User: A single tryptophan marks this site on a nitroreductase family deazaflavin-dependent oxidoreductase from Actinomycetota.

The target sequence is: MPMPKWWGHVNKRVFNPLTMALGKSPVLIHVGRVSGATYRTPLDAHPVDGGYLFILVYGSGSDWVRNVLAAGGARLRVDGREVELAAPRLLGEAEAFRALSEEVTRPPRLLRITEFLRMDLVTA

The starting nanobody is: EVKLVESGGGLVQPGGSLRLSCAASGSISDLLVVGWYRQTPGKQRDLVADISRRGGTLYGDSVKGRFTISRDNTKNTVYLQMNSLKPEDTAVYYCYGFHQRVLRYWGQGTQVTVSS

A model of the two together, with the target as the first chain:
């Protein structure tokens, strides 16, 4: 079974000097639910099967999360390309870490992060 | 944007002490949490201690009462005071930072060896 092309990037992200030298966090491109304007939010995006998963440091009440939920998706700039994402849904910690590779570092317990967002790649 | 550099590792006898430092290139106030993980060969990184921007701390069970994490915002540095060191504390110690934009930063690591 072939692995997705982005699979290797996940395995090396935290410790790979080349990834750090390129210096760019992923950027979520989302549409304001009131304004209709385009916003760009730098954030960490974790590959999962068929999509990406996001750690919600400030919870589901943050503006970018509400924008994504209202629009039913967003675009993501990652690894020098842009992808379209759809089907946003909130997850709890247990479901999120079942989807994440075991190499993904859990968020610090001090922050008590309990909400995660998953979105699917729009298939061509 | 933020670079973390560890120092203070070395060889020490059982029962001895070391102080590790983690200097940040950006403002350490922008990191929600700064802390230390350690890793022995062939094993996953384990939490040693971390400290939040507001001063809350969390320690790994095996180091409670022996290690103290602190921060000095004026020096942009986080410290790990390690007392009563044991051979099982031998590891590479990594500084770790969690930025408010959900960005994670790791240092390159510093070796701590506890041996007679």
């Amino acid at each position: 079974m072939p692995m997705p092309k982005w699979w290797g990037h996940v395995n090396k992200r935290v410790f790979n000097p080349l990834t750090m030298a390129l210096g760019k966090s992923p950027v979520l491109i989302h549409v304001g639910r009131v304004s209709g304007a385009t916003y760009r939010t730098p954030l960490d995006a974790h590959p999962v099967d068929g999509g990406y998963l996001f750690i919600l440091v400030y919870g589901s009440g943050s503006d970018w999360v509400r924008n994504v939920l209202a629009a039913g998706g967003a675009r993501l700039r990652v690894d020098g390309r842009e992808v379209e994402l759809a089907a946003p849904r909130l997850l709890g910690e247990a479901e999120a870490f079942r989807a994440l590779s075991e190499e993904v570092t859990r968020p610090p317990r001090l922050l008590r992060i309990t909400e995660f967002l998953r979105m699917d790649l729009v298939t061509a | 944007e933020v670079k973390l550099v560890e120092s203070g590792g070395g060889l020490v006898q059982p029962g001895g002490s070391l102080r590790l430092s983690c200097a940040a290139s950006g403002s350490i106030s922008d990191l929600l949490v700064v802390g230390w993980y350690r890793q022995t060969p062939g094993k996953q990184r384990d939490l040693v201690a971390d400290i939040s921007r507001r001063g809350g701390t969390l320690y790994g069970d095996s180091v409670k009462g022996r290690f103290t994490i602190s921060r000095d915002n004026t020096k942009n540095t986080v410290y790990l005071q390690m007392n009563s060191l044991k051979p099982e504390d031998t590891a590479v110690y990594y500084c770790y930072g969690f930025h408010q934009r959900v960005l994670r930063y790791w240092g390159q690591g510093t070796q701590v060896t506890v041996s007679s």

How does the nanobody sit relative to that tryptophan, the target's W64?

Model: The starting design has no reliable placement. Every structure here, and every gain or loss in binding, is computed rather than measured. Numbering is sequential along each chain. Each candidate changes the nanobody and is compared with the reference, the best design so far.

User: What does Q100→F/V102→N do in CDR3?

Model: It is predicted to be harmless, with no real gain. Neither version settles on the target, so the start remains the reference.

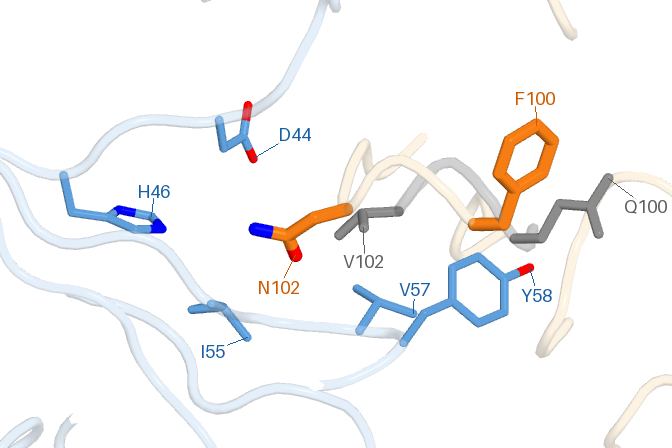
Q100→F/V102→N near target D44 and Y58, with old side chains gray, new ones orange and target residues blue. The close-ups each come from a single predicted structure, whose polar contacts are dashed; the text follows the consensus of the predictions, so the two can differ.

User: And L32→E/F98→E, in CDR1 and CDR3?

Model: Predicted binding is weaker. Two hydrophobic side chains become acidic, but without a dependable pose, contacts cannot explain the loss.

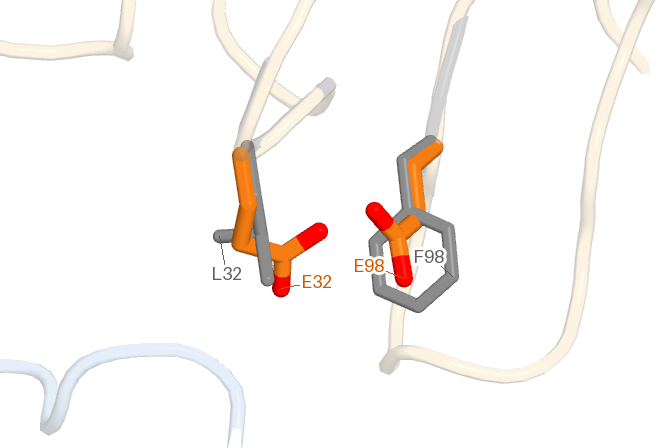
L32→E/F98→E, with no target residue close enough to draw.

User: What about F98→I/Q100→H?

Model: This is a poorer predicted binder. Position 98 stays hydrophobic but loses its ring, and the placement remains uncertain.

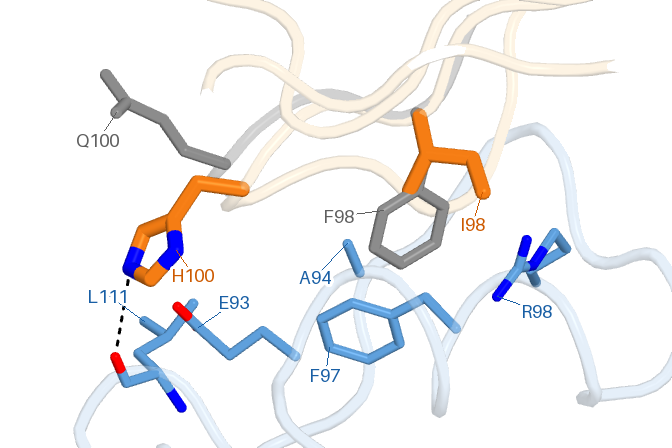
F98→I/Q100→H with target F97, R98 and L111.

User: How does D50→P/Y96→D fare, in CDR2 and CDR3?

Model: It is predicted to be harmful. Proline restricts the backbone and aspartate replaces an aromatic ring, but there is still no trustworthy interface to interpret.

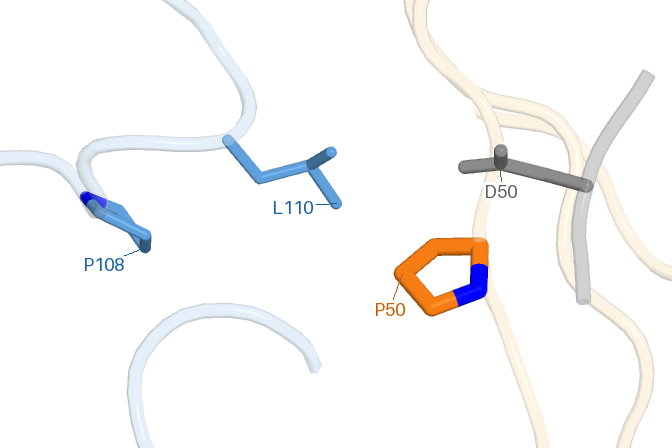
D50→P near target P108 and L110.

User: What happens with G56→R/Q100→E?

Model: Predicted binding is stronger, making this the reference, and a defined pose appears. In CDR2, R56 lies against target L110 and hydrogen-bonds to its backbone, despite the like charge of target R112 nearby. In CDR3, E100 rests against target Y58 and hydrogen-bonds to it, a pairing that suits a carboxylate. Either change could be responsible.

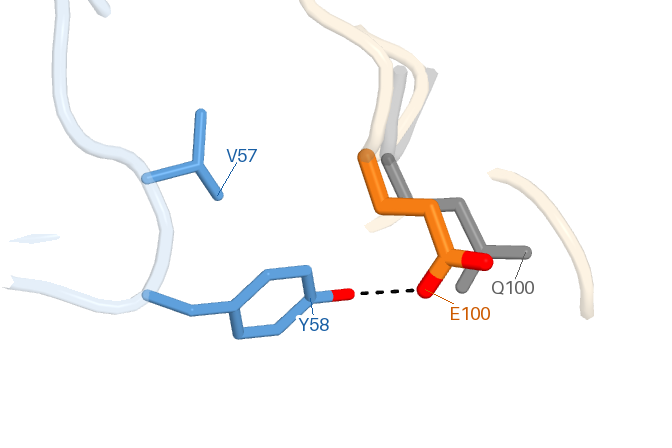
Q100→E beside target V57 and Y58.

User: And G97→D/E100→D, both in CDR3?

Model: The candidate is a much poorer predicted binder, with no settled pose. The shorter aspartate may not reach target Y58. Alternatively, a side chain at 97, where glycine makes no steady target contact, may disturb the loop.

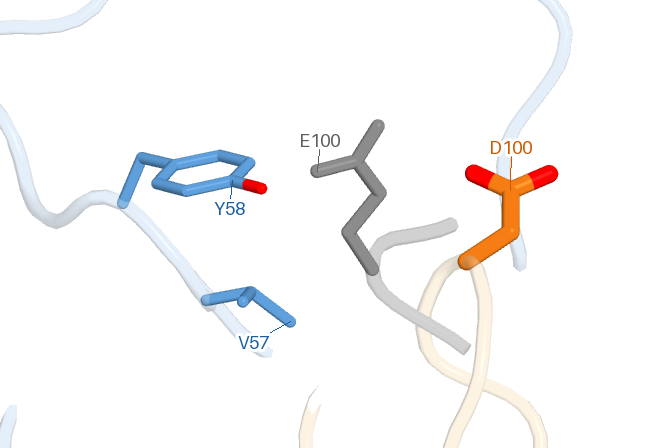
E100→D beside target V57 and Y58.

User: What does S52→L do alone in CDR2?

Model: It is predicted to be helpful and joins the reference. Serine already touches target L110, but leucine offers more hydrophobic surface, probably a better match. The pose also shifts: framework Y37 meets target V104, framework Q44 meets target E102, and the nanobody's R104 hydrogen-bonds to the backbone of target V104.

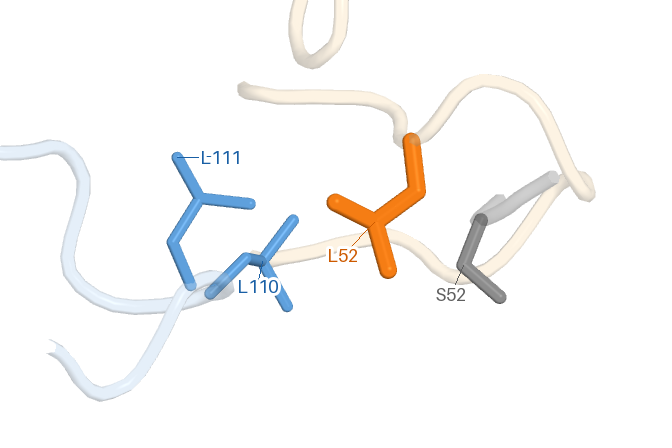
S52→L beside target L110 and L111.

User: How about L58→M/E100→Y?

Model: Predicted binding is far weaker, and the placement becomes unreliable. In the reference, CDR2's L58 leans on target R109 and L110, while E100 bonds to target Y58. Losing the carboxylate may matter, though so may exchanging branched leucine for flexible methionine.

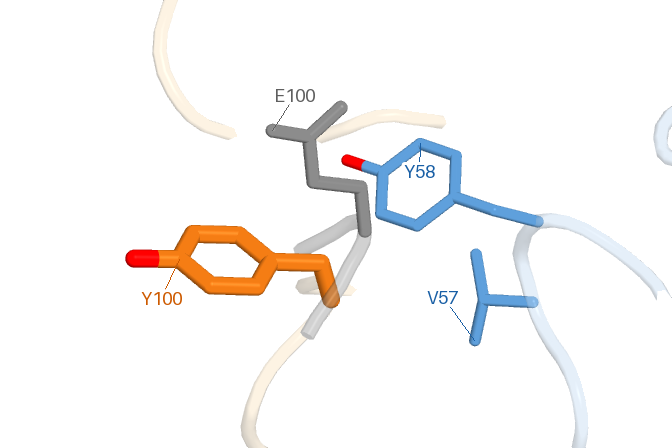
E100→Y beside target V57 and Y58.

User: What about R101→M/R104→Q in CDR3?

Model: The pair is predicted to be very harmful, leaving no defined pose. The reference's R101 touches target P42 and makes a backbone-to-backbone hydrogen bond with target D44. Its R104 bonds to the backbone of target V104, T105 and R106. Shorter, neutral glutamine probably cannot reproduce that network, although neither change is isolated.

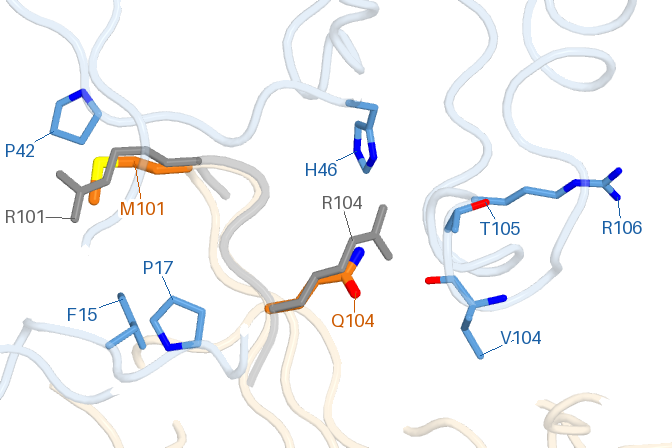
R101→M/R104→Q near target P42, V104, T105 and R106.

User: And H99→F/Y105→F, in the same loop?

Model: This is a far poorer predicted binder, without a dependable placement. In the reference, H99 has no steady target contact and Y105 only grazes target F15, so the contacts do not explain the drop.

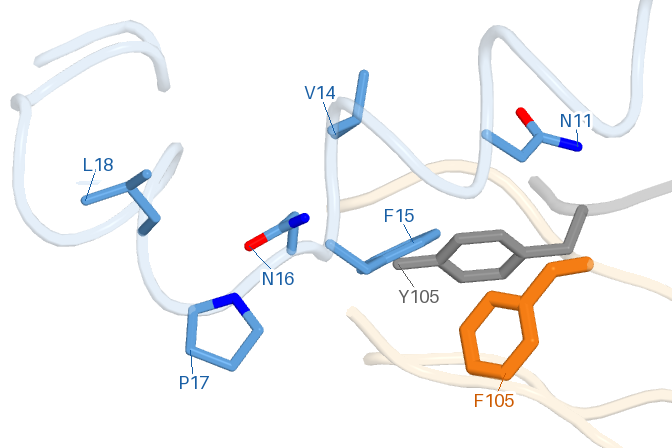
Y105→F near target F15 and P17.

User: What comes of T57→V/V102→G?

Model: It gives a better predicted binder, which becomes the reference. CDR2 position 57 brushes target L110 before and after. Valine at 102 presses against target D44 and I55, whereas glycine just skims target D44 and V57. The pose shifts, bringing the nanobody's F98, R101 and L103 against target P107, L43 and D44, respectively. Less bulk may let CDR3 settle differently, but the credit is shared.

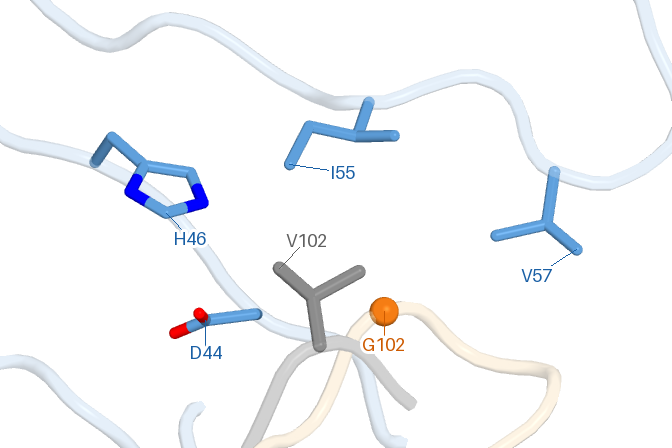
V102→G near target D44, I55 and V57.

User: What about R101→M/G102→A?

Model: Predicted binding is stronger, and both changes carry forward. M101 gives up arginine's contact with target P42, keeps target L43 and the backbone bond to D44, and reaches target W64. A102 puts a methyl against target I55. Both plausibly suit this hydrophobic patch. Methionine's presence here also makes R104→Q the likelier cause of the earlier loss, though the surrounding sequence differs.

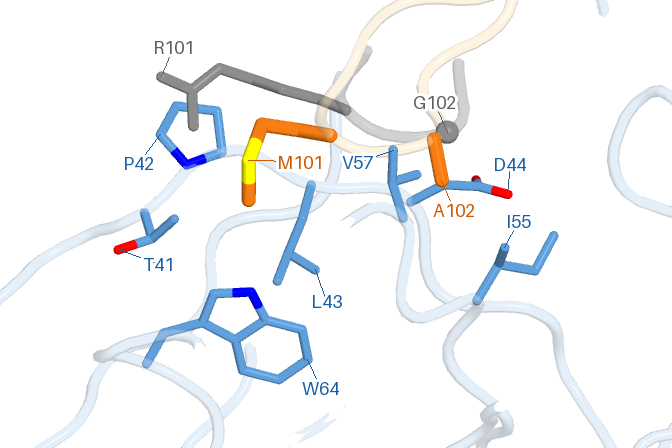
R101→M/G102→A among target L43, D44, I55 and W64.

User: How does L32→N/L103→V do?

Model: It is predicted to be strongly harmful, and the pose is no longer reliable. CDR1's L32 covers target L111 in the reference, and CDR3's L103 fits against target S25, L43 and D44. Polar asparagine and shorter valine could each weaken that packing.

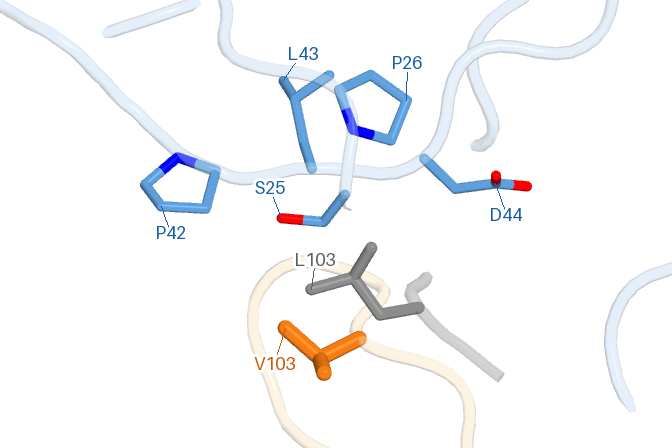
L103→V near target S25, L43 and D44.

User: And R56→Q/L58→I in CDR2?

Model: Predicted binding is much weaker. Glutamine removes the like charge near target R112 but keeps only a glancing contact with target L110. I58 retains target L110 and loses R109. As the pose shifts, F98 trades target P107 for I113, Y37 leaves target V104, and R104 loses its bond to that valine's backbone. The lost packing seems to outweigh any charge relief.

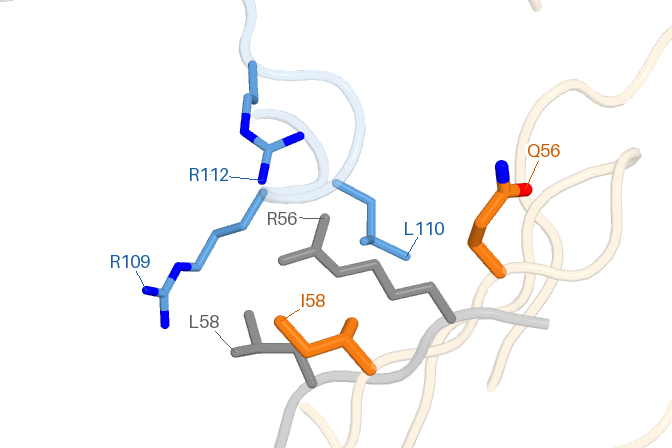
R56→Q/L58→I near target R109, L110 and R112.

User: What does M101→L do by itself?

Model: It makes a poorer predicted binder. The backbone bond to target D44 survives, but the contacts with target L43 and W64 disappear. Hydrophobicity alone seems insufficient; methionine's longer, unbranched chain probably provides the reach.

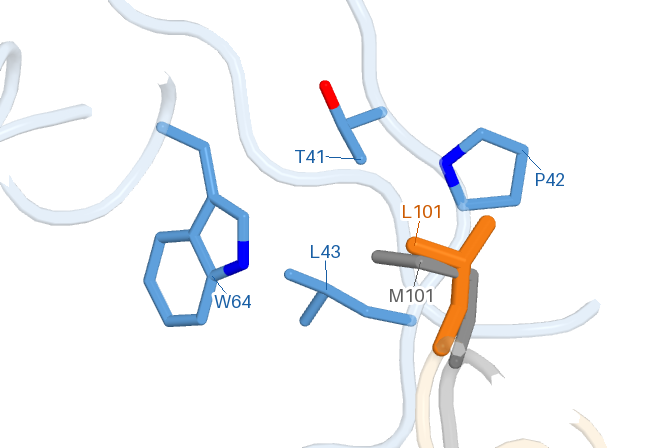
M101→L near target L43 and W64.

User: What about A102→M/R104→M?

Model: This candidate is predicted to be very harmful. M102 extends from target I55 to L43, V57 and W64, and a few contacts form elsewhere. However, M101 loses target L43 and its backbone bond to D44, suggesting crowding, and framework Q44 leaves target E102. Methionine at 104 cannot make arginine's hydrogen bonds to the target backbone. The added packing apparently fails to compensate.

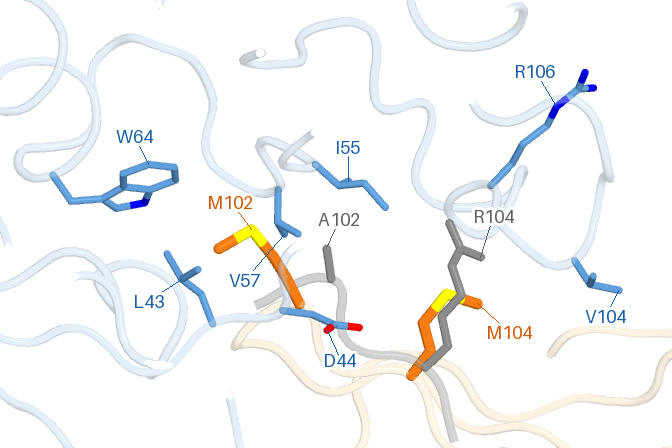
A102→M/R104→M among target I55, W64, V104 and R106.

User: How does F98→L/L103→V fare?

Model: It is a much poorer predicted binder, with an uncertain placement. The reference's F98 spans target V57, P107, P108 and L111, a surface leucine may not fill. L103→V also appears in an earlier large loss, so the blame cannot go to position 98 alone.

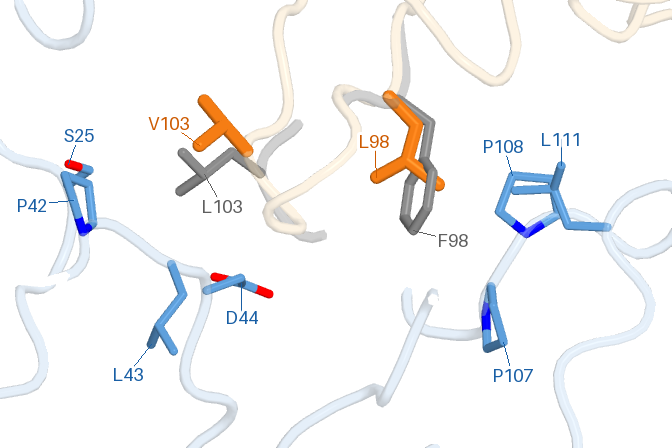
F98→L/L103→V near target L43, P107, P108 and L111.

User: And L52→Y/L103→F?

Model: Predicted binding is far weaker, and no clear pose remains. The rings may be too bulky where L52 meets target L110, or where L103 meets target S25, L43 and D44. Neither smaller nor larger residues at 103 help, though each comes with another change.

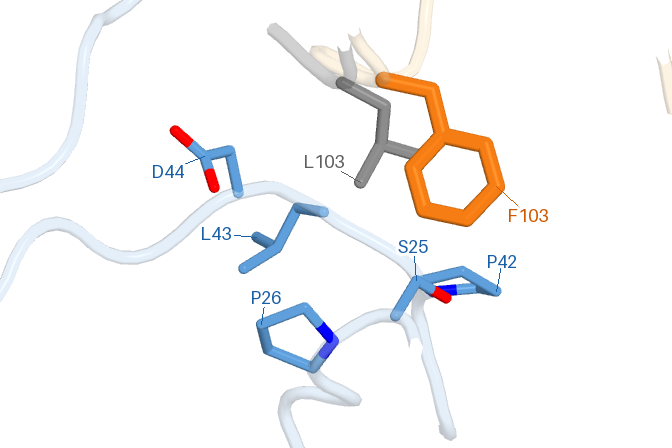
L103→F near target S25, L43 and D44.

User: What about L52→P/V57→I?

Model: The pair is predicted to be strongly harmful. P52 still touches target L110, while position 57 loses its faint contact there. The pose shifts, separating the nanobody's Y37, Q44 and L58 from target V104, E102 and R109, respectively. Proline may distort CDR2, though isoleucine could contribute.

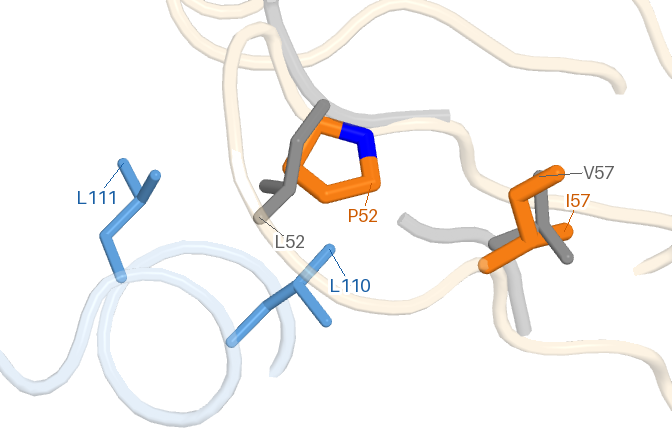
L52→P/V57→I near target L110 and L111.

User: Which design comes out best, and what does this target want?

Model: The best carries S52→L/G56→R/T57→V/Q100→E/R101→M/V102→A. It is a far better predicted binder than the start, with a confidently modelled interface.

Its sequence is: EVKLVESGGGLVQPGGSLRLSCAASGSISDLLVVGWYRQTPGKQRDLVADILRRGRVLYGDSVKGRFTISRDNTKNTVYLQMNSLKPEDTAVYYCYGFHEMALRYWGQGTQVTVSS

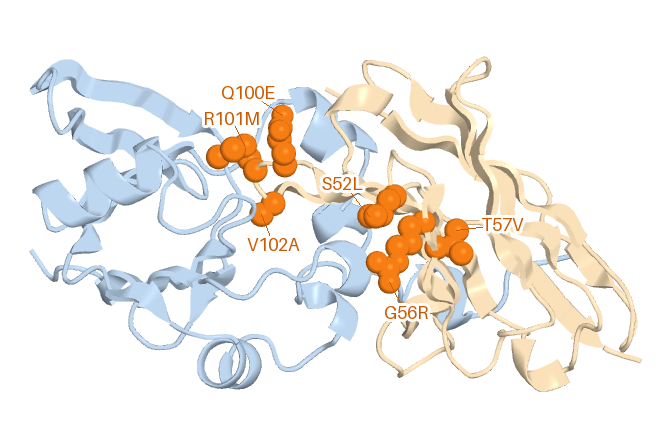
The whole final complex, with the target pale blue, the nanobody pale orange and side chains differing from the start as orange spheres.

The predictions favor hydrophobic cover for the target's P107 to L111 loop, supplied by the nanobody's L32, V33, L52, L58 and aromatic F98, with the long R56 alongside target L110. In CDR3, they favor glutamate at 100 for target Y58, methionine at 101 for target L43 and W64, a small residue at 102 beside target I55, and leucine at 103. Arginine at 104 suits the backbone of target V104 to R106. Framework Y37, R45 and W106 add packing around target V104 and F15, while framework Q44 hydrogen-bonds to target E102.

The predictions argue against leucine at 101, bulk at 102, proline or tyrosine at 52, resizing 103, and replacing E100 or R104. Only the preferences for leucine over serine at 52 and methionine over leucine at 101 rest on single changes; the others are inferred from pairs and modelled contacts.